# Substitutions in a nanobody against an S1 motif domain

The target is the S1 motif domain of *Rubrobacter xylanophilus* polyribonucleotide nucleotidyltransferase: GDIYVGKVVKTTNFGAFVELTPGRDGLLHISRLAPGKQRVRRVEDVLNEGDVVKVRVLEIDKQNRISLEMV

The starting nanobody is: EVQLVESGGGLVKPGGSLRLSCAASGFTFSYYGMAWFRQAPGKEREFVSKIINEHNTNYADSVKGRFTISRDNAKNSLYLQMNSLRAEDTAVYYCARRDSRSGGNSYIWGQGTLVTVSS

Here is the predicted structure of the unmutated complex.
């Protein structure tokens, strides 16, 4: 549930990788870009590489992969 | 047809304030990040601010603390509150929507609204 300010380092068709600390990225999935029931059709309609975003950590899995949602 | 129509520009003294508005039509406004850019005479168009939602805004360093971007998805409207205006803020201000279908850093632009900051 922690909130971080991160930088979008790469966009893909399924989401964006957001650098939380140097060398530590999380995945902001396309389904998590718009709080509520709004649908985002393309990641690049909302995000650019270089954008600074506030995100919440949803989980960290056994391989230390970080899942994020947009605040 | 996608349309972005800016308003609220004008002449203001240094230290003054203006509120710019952008009326959007022809697309589902809530699906897109929205931005303001500006272009001063003889200069390239430059980024001013971007909004995804109220918690996710970005500002050029030159305007941080003075400008506030906001949006009202119910009214299909984007706003820029400009406070503590300076002569260097003089420019045509453009409302912009991402145009990811065109690739790269493409945007759909409004016609612009002129802001002049002068004594």

The site includes a basic target loop (Q38 to R42), a short helix (E44 to V46), a strand (D51 to K54) and the terminal M70 and V71. The nanobody's CDR1 and CDR3 meet the loop and helix, while CDR2 reaches the helix, strand and terminus.

Numbering is sequential along each chain, and residues are the nanobody's unless assigned to the target. All structures and binding effects are computed, not measured, and may be mistaken. Each round modifies the parent sequence, the best design so far.

## Round 1: S30->E, Y31->S

This pair is expected to strengthen the complex. S31 trades tyrosine's packing against target R39 and R41 for a hydrogen bond to the R39 backbone. E30 bonds to the backbone of target G36, K37 and Q38, a stretch serine only grazed, which may explain the gain. Both substitutions enter the parent sequence.

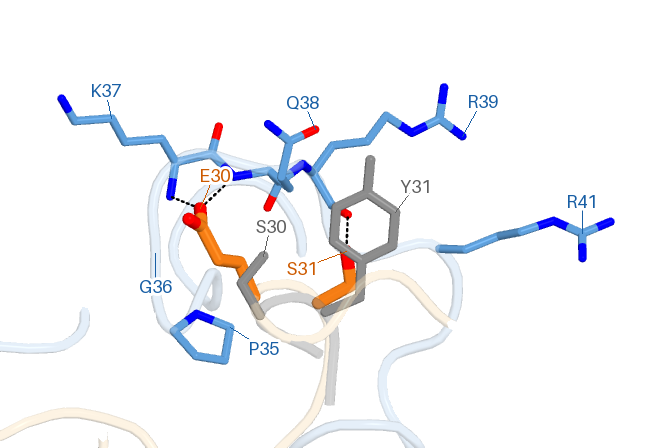
Y31->S and S30->E beside target G36 to R39, with old side chains gray, new ones orange and target residues blue. Each close-up shows one of several predicted models, with close polar atoms joined by dashes; only those that persist from model to model count as bonds in the text.

## Round 2: G33->I, H55->Y

Consider these substitutions, which are predicted to worsen binding greatly. No reliable pose emerges. G33 makes a backbone hydrogen bond with target D45, so branched isoleucine may crowd a close approach, though Y55 could contribute.

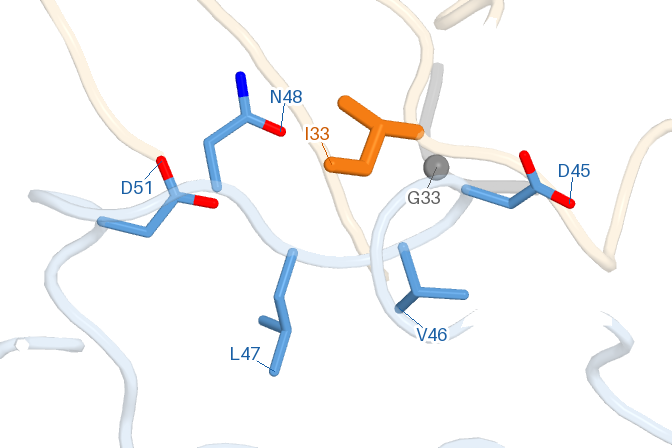
G33->I near target D45 and V46.

## Round 3: S31->L, K50->W, H55->M

Should these be adopted, the target is expected to be held far more weakly. W50 rests against target D51 but forfeits lysine's salt bridge there and its hydrogen bonds to target V46 and N48. L31 loses the bond to target R39, while M55 still touches target V71. The polar losses are the likely cost.

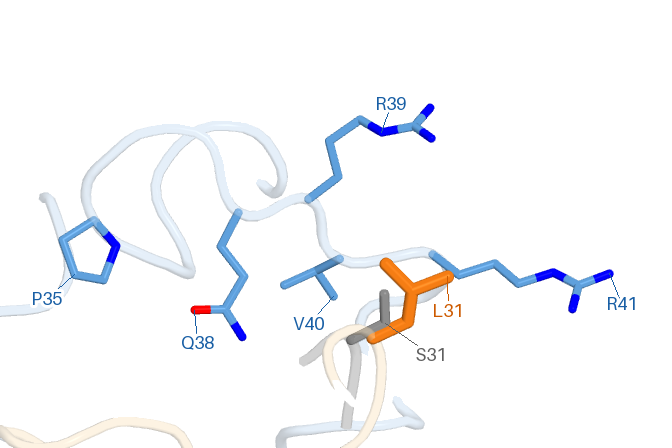
S31->L near target Q38 and R39.

## Round 4: G33->W, N56->D

The modelled interaction with this variant suffers severely, and its placement is uncertain. Tryptophan may not fit beside the target helix, and aspartate lacks the amide donor available to N56 for bonding to the backbone of target K54 and V71.

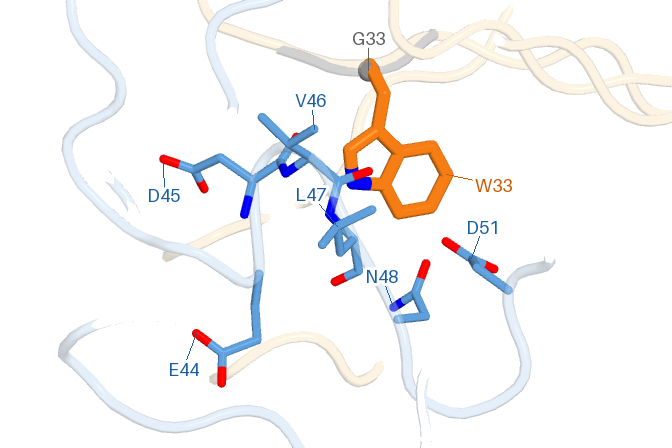
G33->W laid onto the parent pose, near target D45 and V46.

## Round 5: K50->V, H55->D, R101->Y

Note that this trio is expected to weaken the complex greatly. V50 loses all of lysine's contacts, Y101 leaves target R42, and D55 stays against target V71. R98 picks up bonds to target V46 and D51, apparently without compensating.

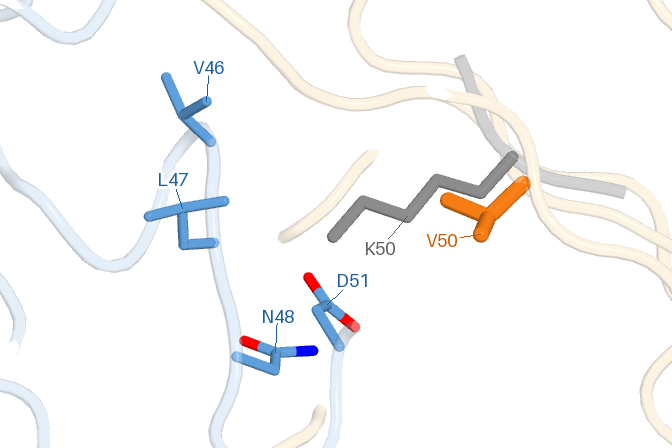
K50->V near target V46, N48 and D51.

## Round 6: G33->A, H55->E

Consider this pair, which improves predicted binding. A33 keeps the backbone bond to target D45 and adds packing against target V46, suggesting room for a methyl group. E55 retains contact with target V71 and gains a salt bridge to target K54. Either could help, and both are carried forward.

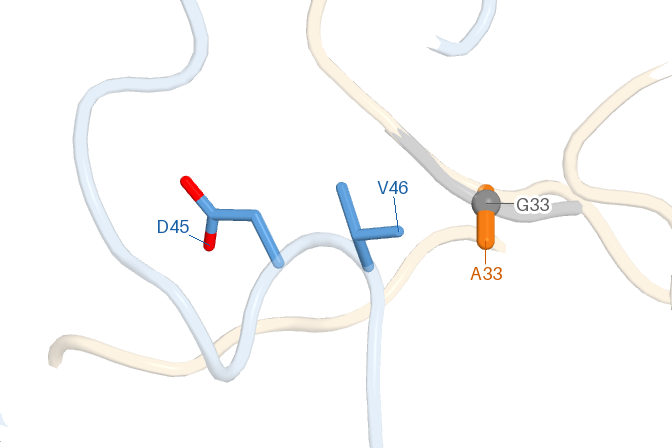
G33->A beside target D45 and V46.

## Round 7: S31->T, Y32->H

With these adopted, the target is predicted to be held about as tightly. T31 exchanges the bond to target R39 for packing against target Q38, while H32 meets target D45 as tyrosine did. The parent sequence stays.

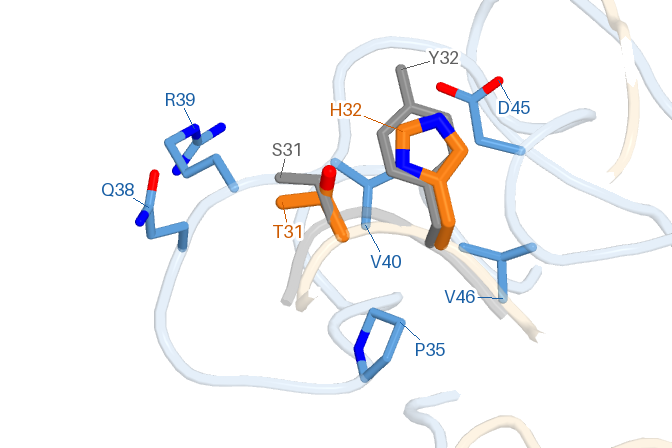
S31->T and Y32->H near target Q38, R39 and D45.

## Round 8: E30->S, E55->G, S106->A

The computed interaction with this variant suffers. S30 loses hydrogen bonds to target K37 and Q38, and G55 loses the salt bridge to target K54. Position 106 makes no lasting contact either way, so the glutamates seem the likelier loss.

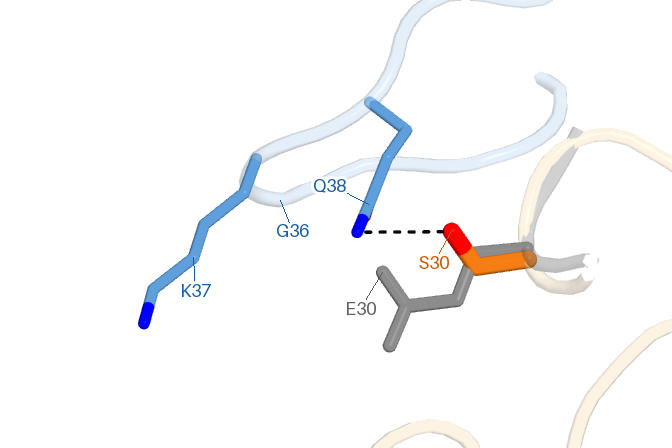
E30->S beside target G36, K37 and Q38.

## Round 9: Y32->R, Y107->F

These substitutions are expected to weaken the complex. R32 gains a salt bridge to target D45, but E30 and S31 lose bonds to the backbone of target K37 and R39. Position 107 had little contact to lose. The new charge pair may come at its neighbours' expense.

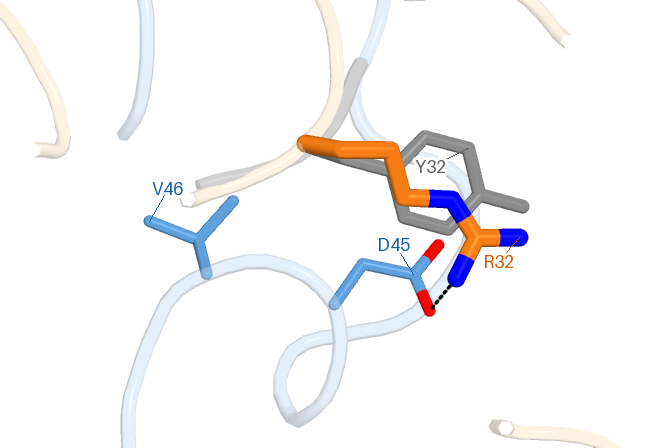
Y32->R beside target D45 and V46.

## Round 10: N56->D, Y107->I

Consider this combination, which sharply worsens predicted binding and yields no dependable pose. Y107 only brushed target N48, so suspicion falls on losing N56's hydrogen bonds to target K54 and V71.

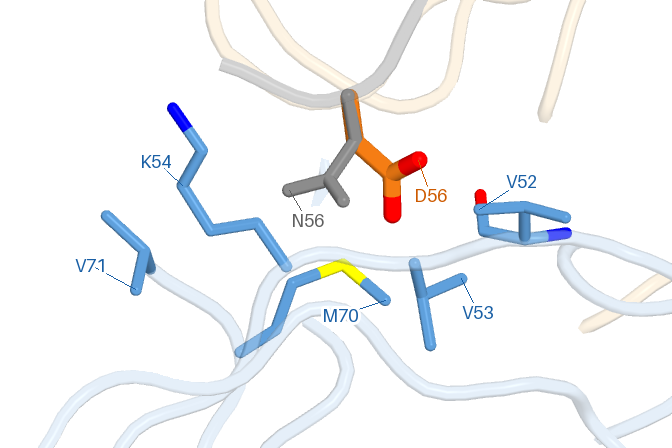
N56->D laid onto the parent pose, near target K54 and V71.

## Round 11: E30->S, S31->Y, R98->K

Should these be adopted, a weaker hold on the target is predicted. Restoring the starting residues at 30 and 31 recovers packing against target R39 and R41 but surrenders the bonds to that loop's backbone, a plausible cost. K98 keeps the bond to target E44 but no longer leans on target D45.

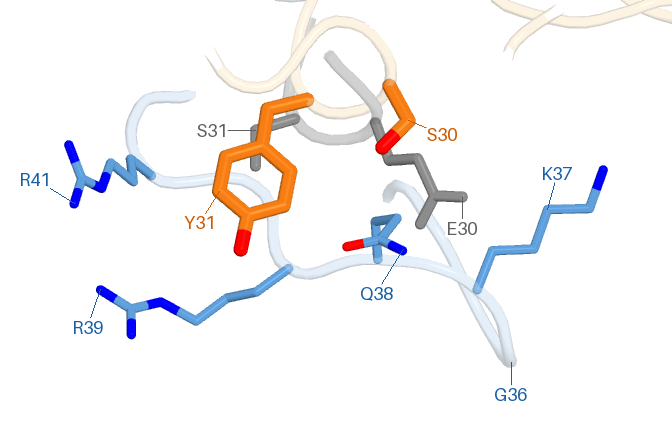
S31->Y and E30->S near target K37, Q38, R39 and R41.

## Round 12: A33->M, N56->E

The predicted interaction with this variant suffers badly, leaving no trustworthy pose. Methionine may overfill alanine's space against target V46, while glutamate cannot donate hydrogen bonds as asparagine does.

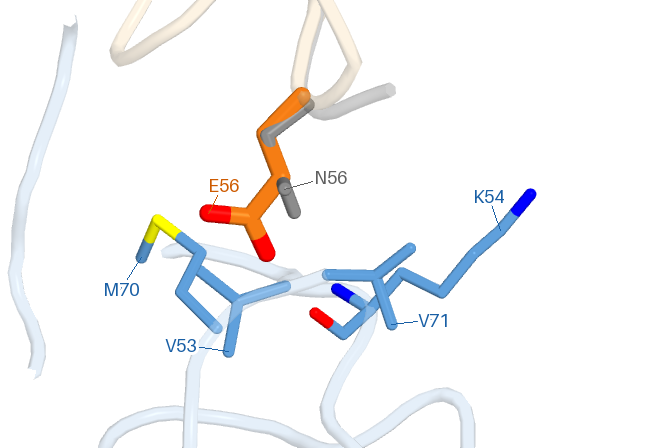
N56->E laid onto the parent pose, near target K54, M70 and V71.

## Round 13: Y32->H, M34->I, E55->V

Note that this trio is expected to strengthen the complex. H32 stays against target D45, position 34 remains off the interface, and V55 keeps contact with target V71 while giving up the salt bridge to target K54. K50 gains packing against target D51, but E30 and S31 lose hydrogen bonds. These contacts do not explain the improvement. All three substitutions join the parent sequence.

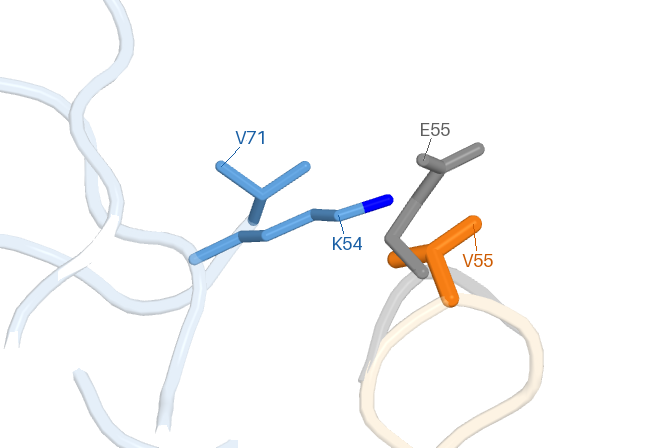
E55->V beside target K54 and V71.

## Round 14: T28->G, I52->L

Consider this pair, which makes modelled binding much worse. G28 largely releases target Q38. L52 keeps contact with target V46 and adds target M70, while K50 stops packing against target D51. Such modest changes leave the size of the drop unexplained.

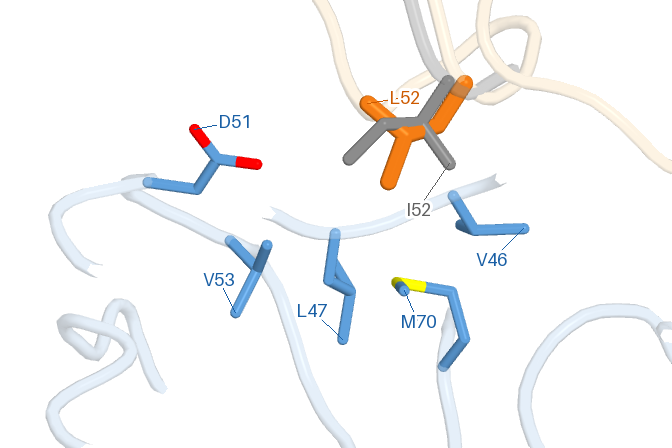
I52->L near target V46, D51 and M70.

## Round 15: T28->N, N56->W

With these in place, the target is expected to be held far more weakly. N28 leaves target Q38. W56 replaces asparagine's hydrogen bonds with packing against target R32, L33, P35 and M70. The pose shifts, perhaps to accommodate the ring, and N53 and V55 lose target V71.

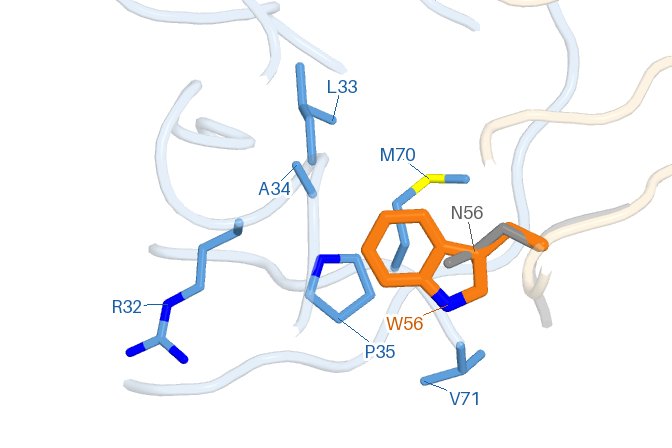
N56->W near target R32, L33, P35 and M70, with the parent laid onto the new pose.

## Round 16: N53->T, N56->T

The modelled interaction with this variant suffers. T53 preserves the bond to target V71 and touches target M70. T56 lies against target V53 but loses the bonds to target K54 and V71, making it the likelier cause.

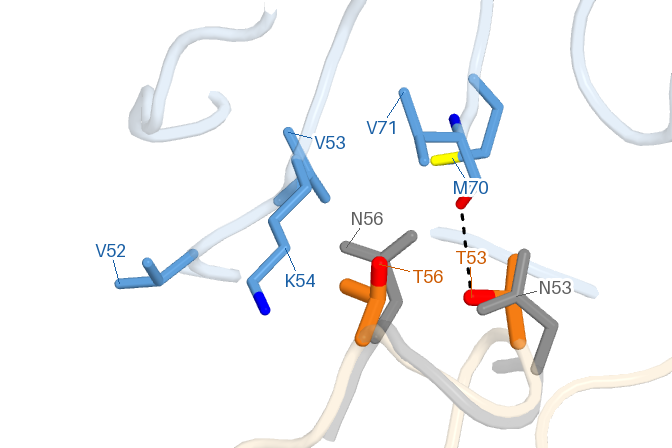
N56->T and N53->T near target V53, K54, M70 and V71.

## Round 17: S31->M, H32->K, S100->W

These substitutions are expected to weaken the complex greatly. M31 turns glancing contacts into packing against target K37 and Q38, K32 adds a salt bridge to target D45, and W100 meets target R42 as serine did. Meanwhile T28 and R98 lose packing against target Q38 and E44, so the longer side chains may displace their neighbours.

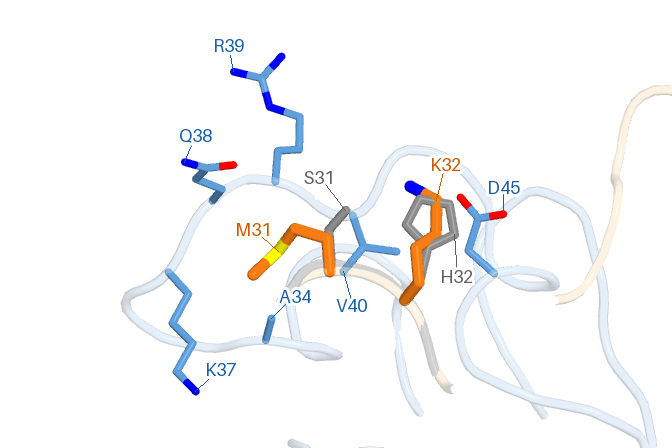
S31->M and H32->K near target K37, Q38 and D45.

## The resulting design

The best design comes from round 13 and is predicted to bind far better than the start, with a confidently modelled interface. It carries S30->E, Y31->S, Y32->H, G33->A, M34->I and H55->V.

Its sequence is: EVQLVESGGGLVKPGGSLRLSCAASGFTFESHAIAWFRQAPGKEREFVSKIINEVNTNYADSVKGRFTISRDNAKNSLYLQMNSLRAEDTAVYYCARRDSRSGGNSYIWGQGTLVTVSS

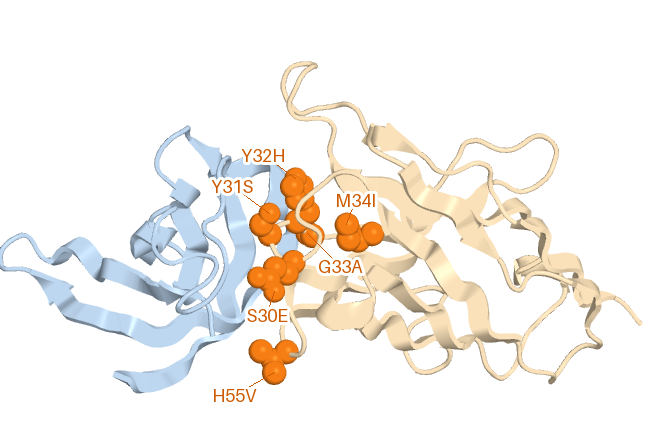
The final complex, with the target pale blue, the nanobody pale orange and side chains that differ from the start as orange spheres.

## What this target wants

Because substitutions always came in groups, individual preferences are inferences. The predictions favor a polar CDR2 core: lysine at 50 for target V46, N48 and D51, and asparagine at 56 for the backbone of target K54 and V71. N53 and N58 add bonds to the target backbone, and I52 rests on target V46. Position 55 can be hydrophobic and needs no salt bridge.

In CDR1, they favor threonine at 28 and glutamate at 30 against target Q38, a small residue at 31, histidine or tyrosine at 32, and alanine at 33 against the target helix. In CDR3, R98 and S100 cover target E44, N48 and R42.

The predictions argue against bulk at 31 or 33, lysine or arginine at 32 despite the available salt bridge, and replacing K50 or N56.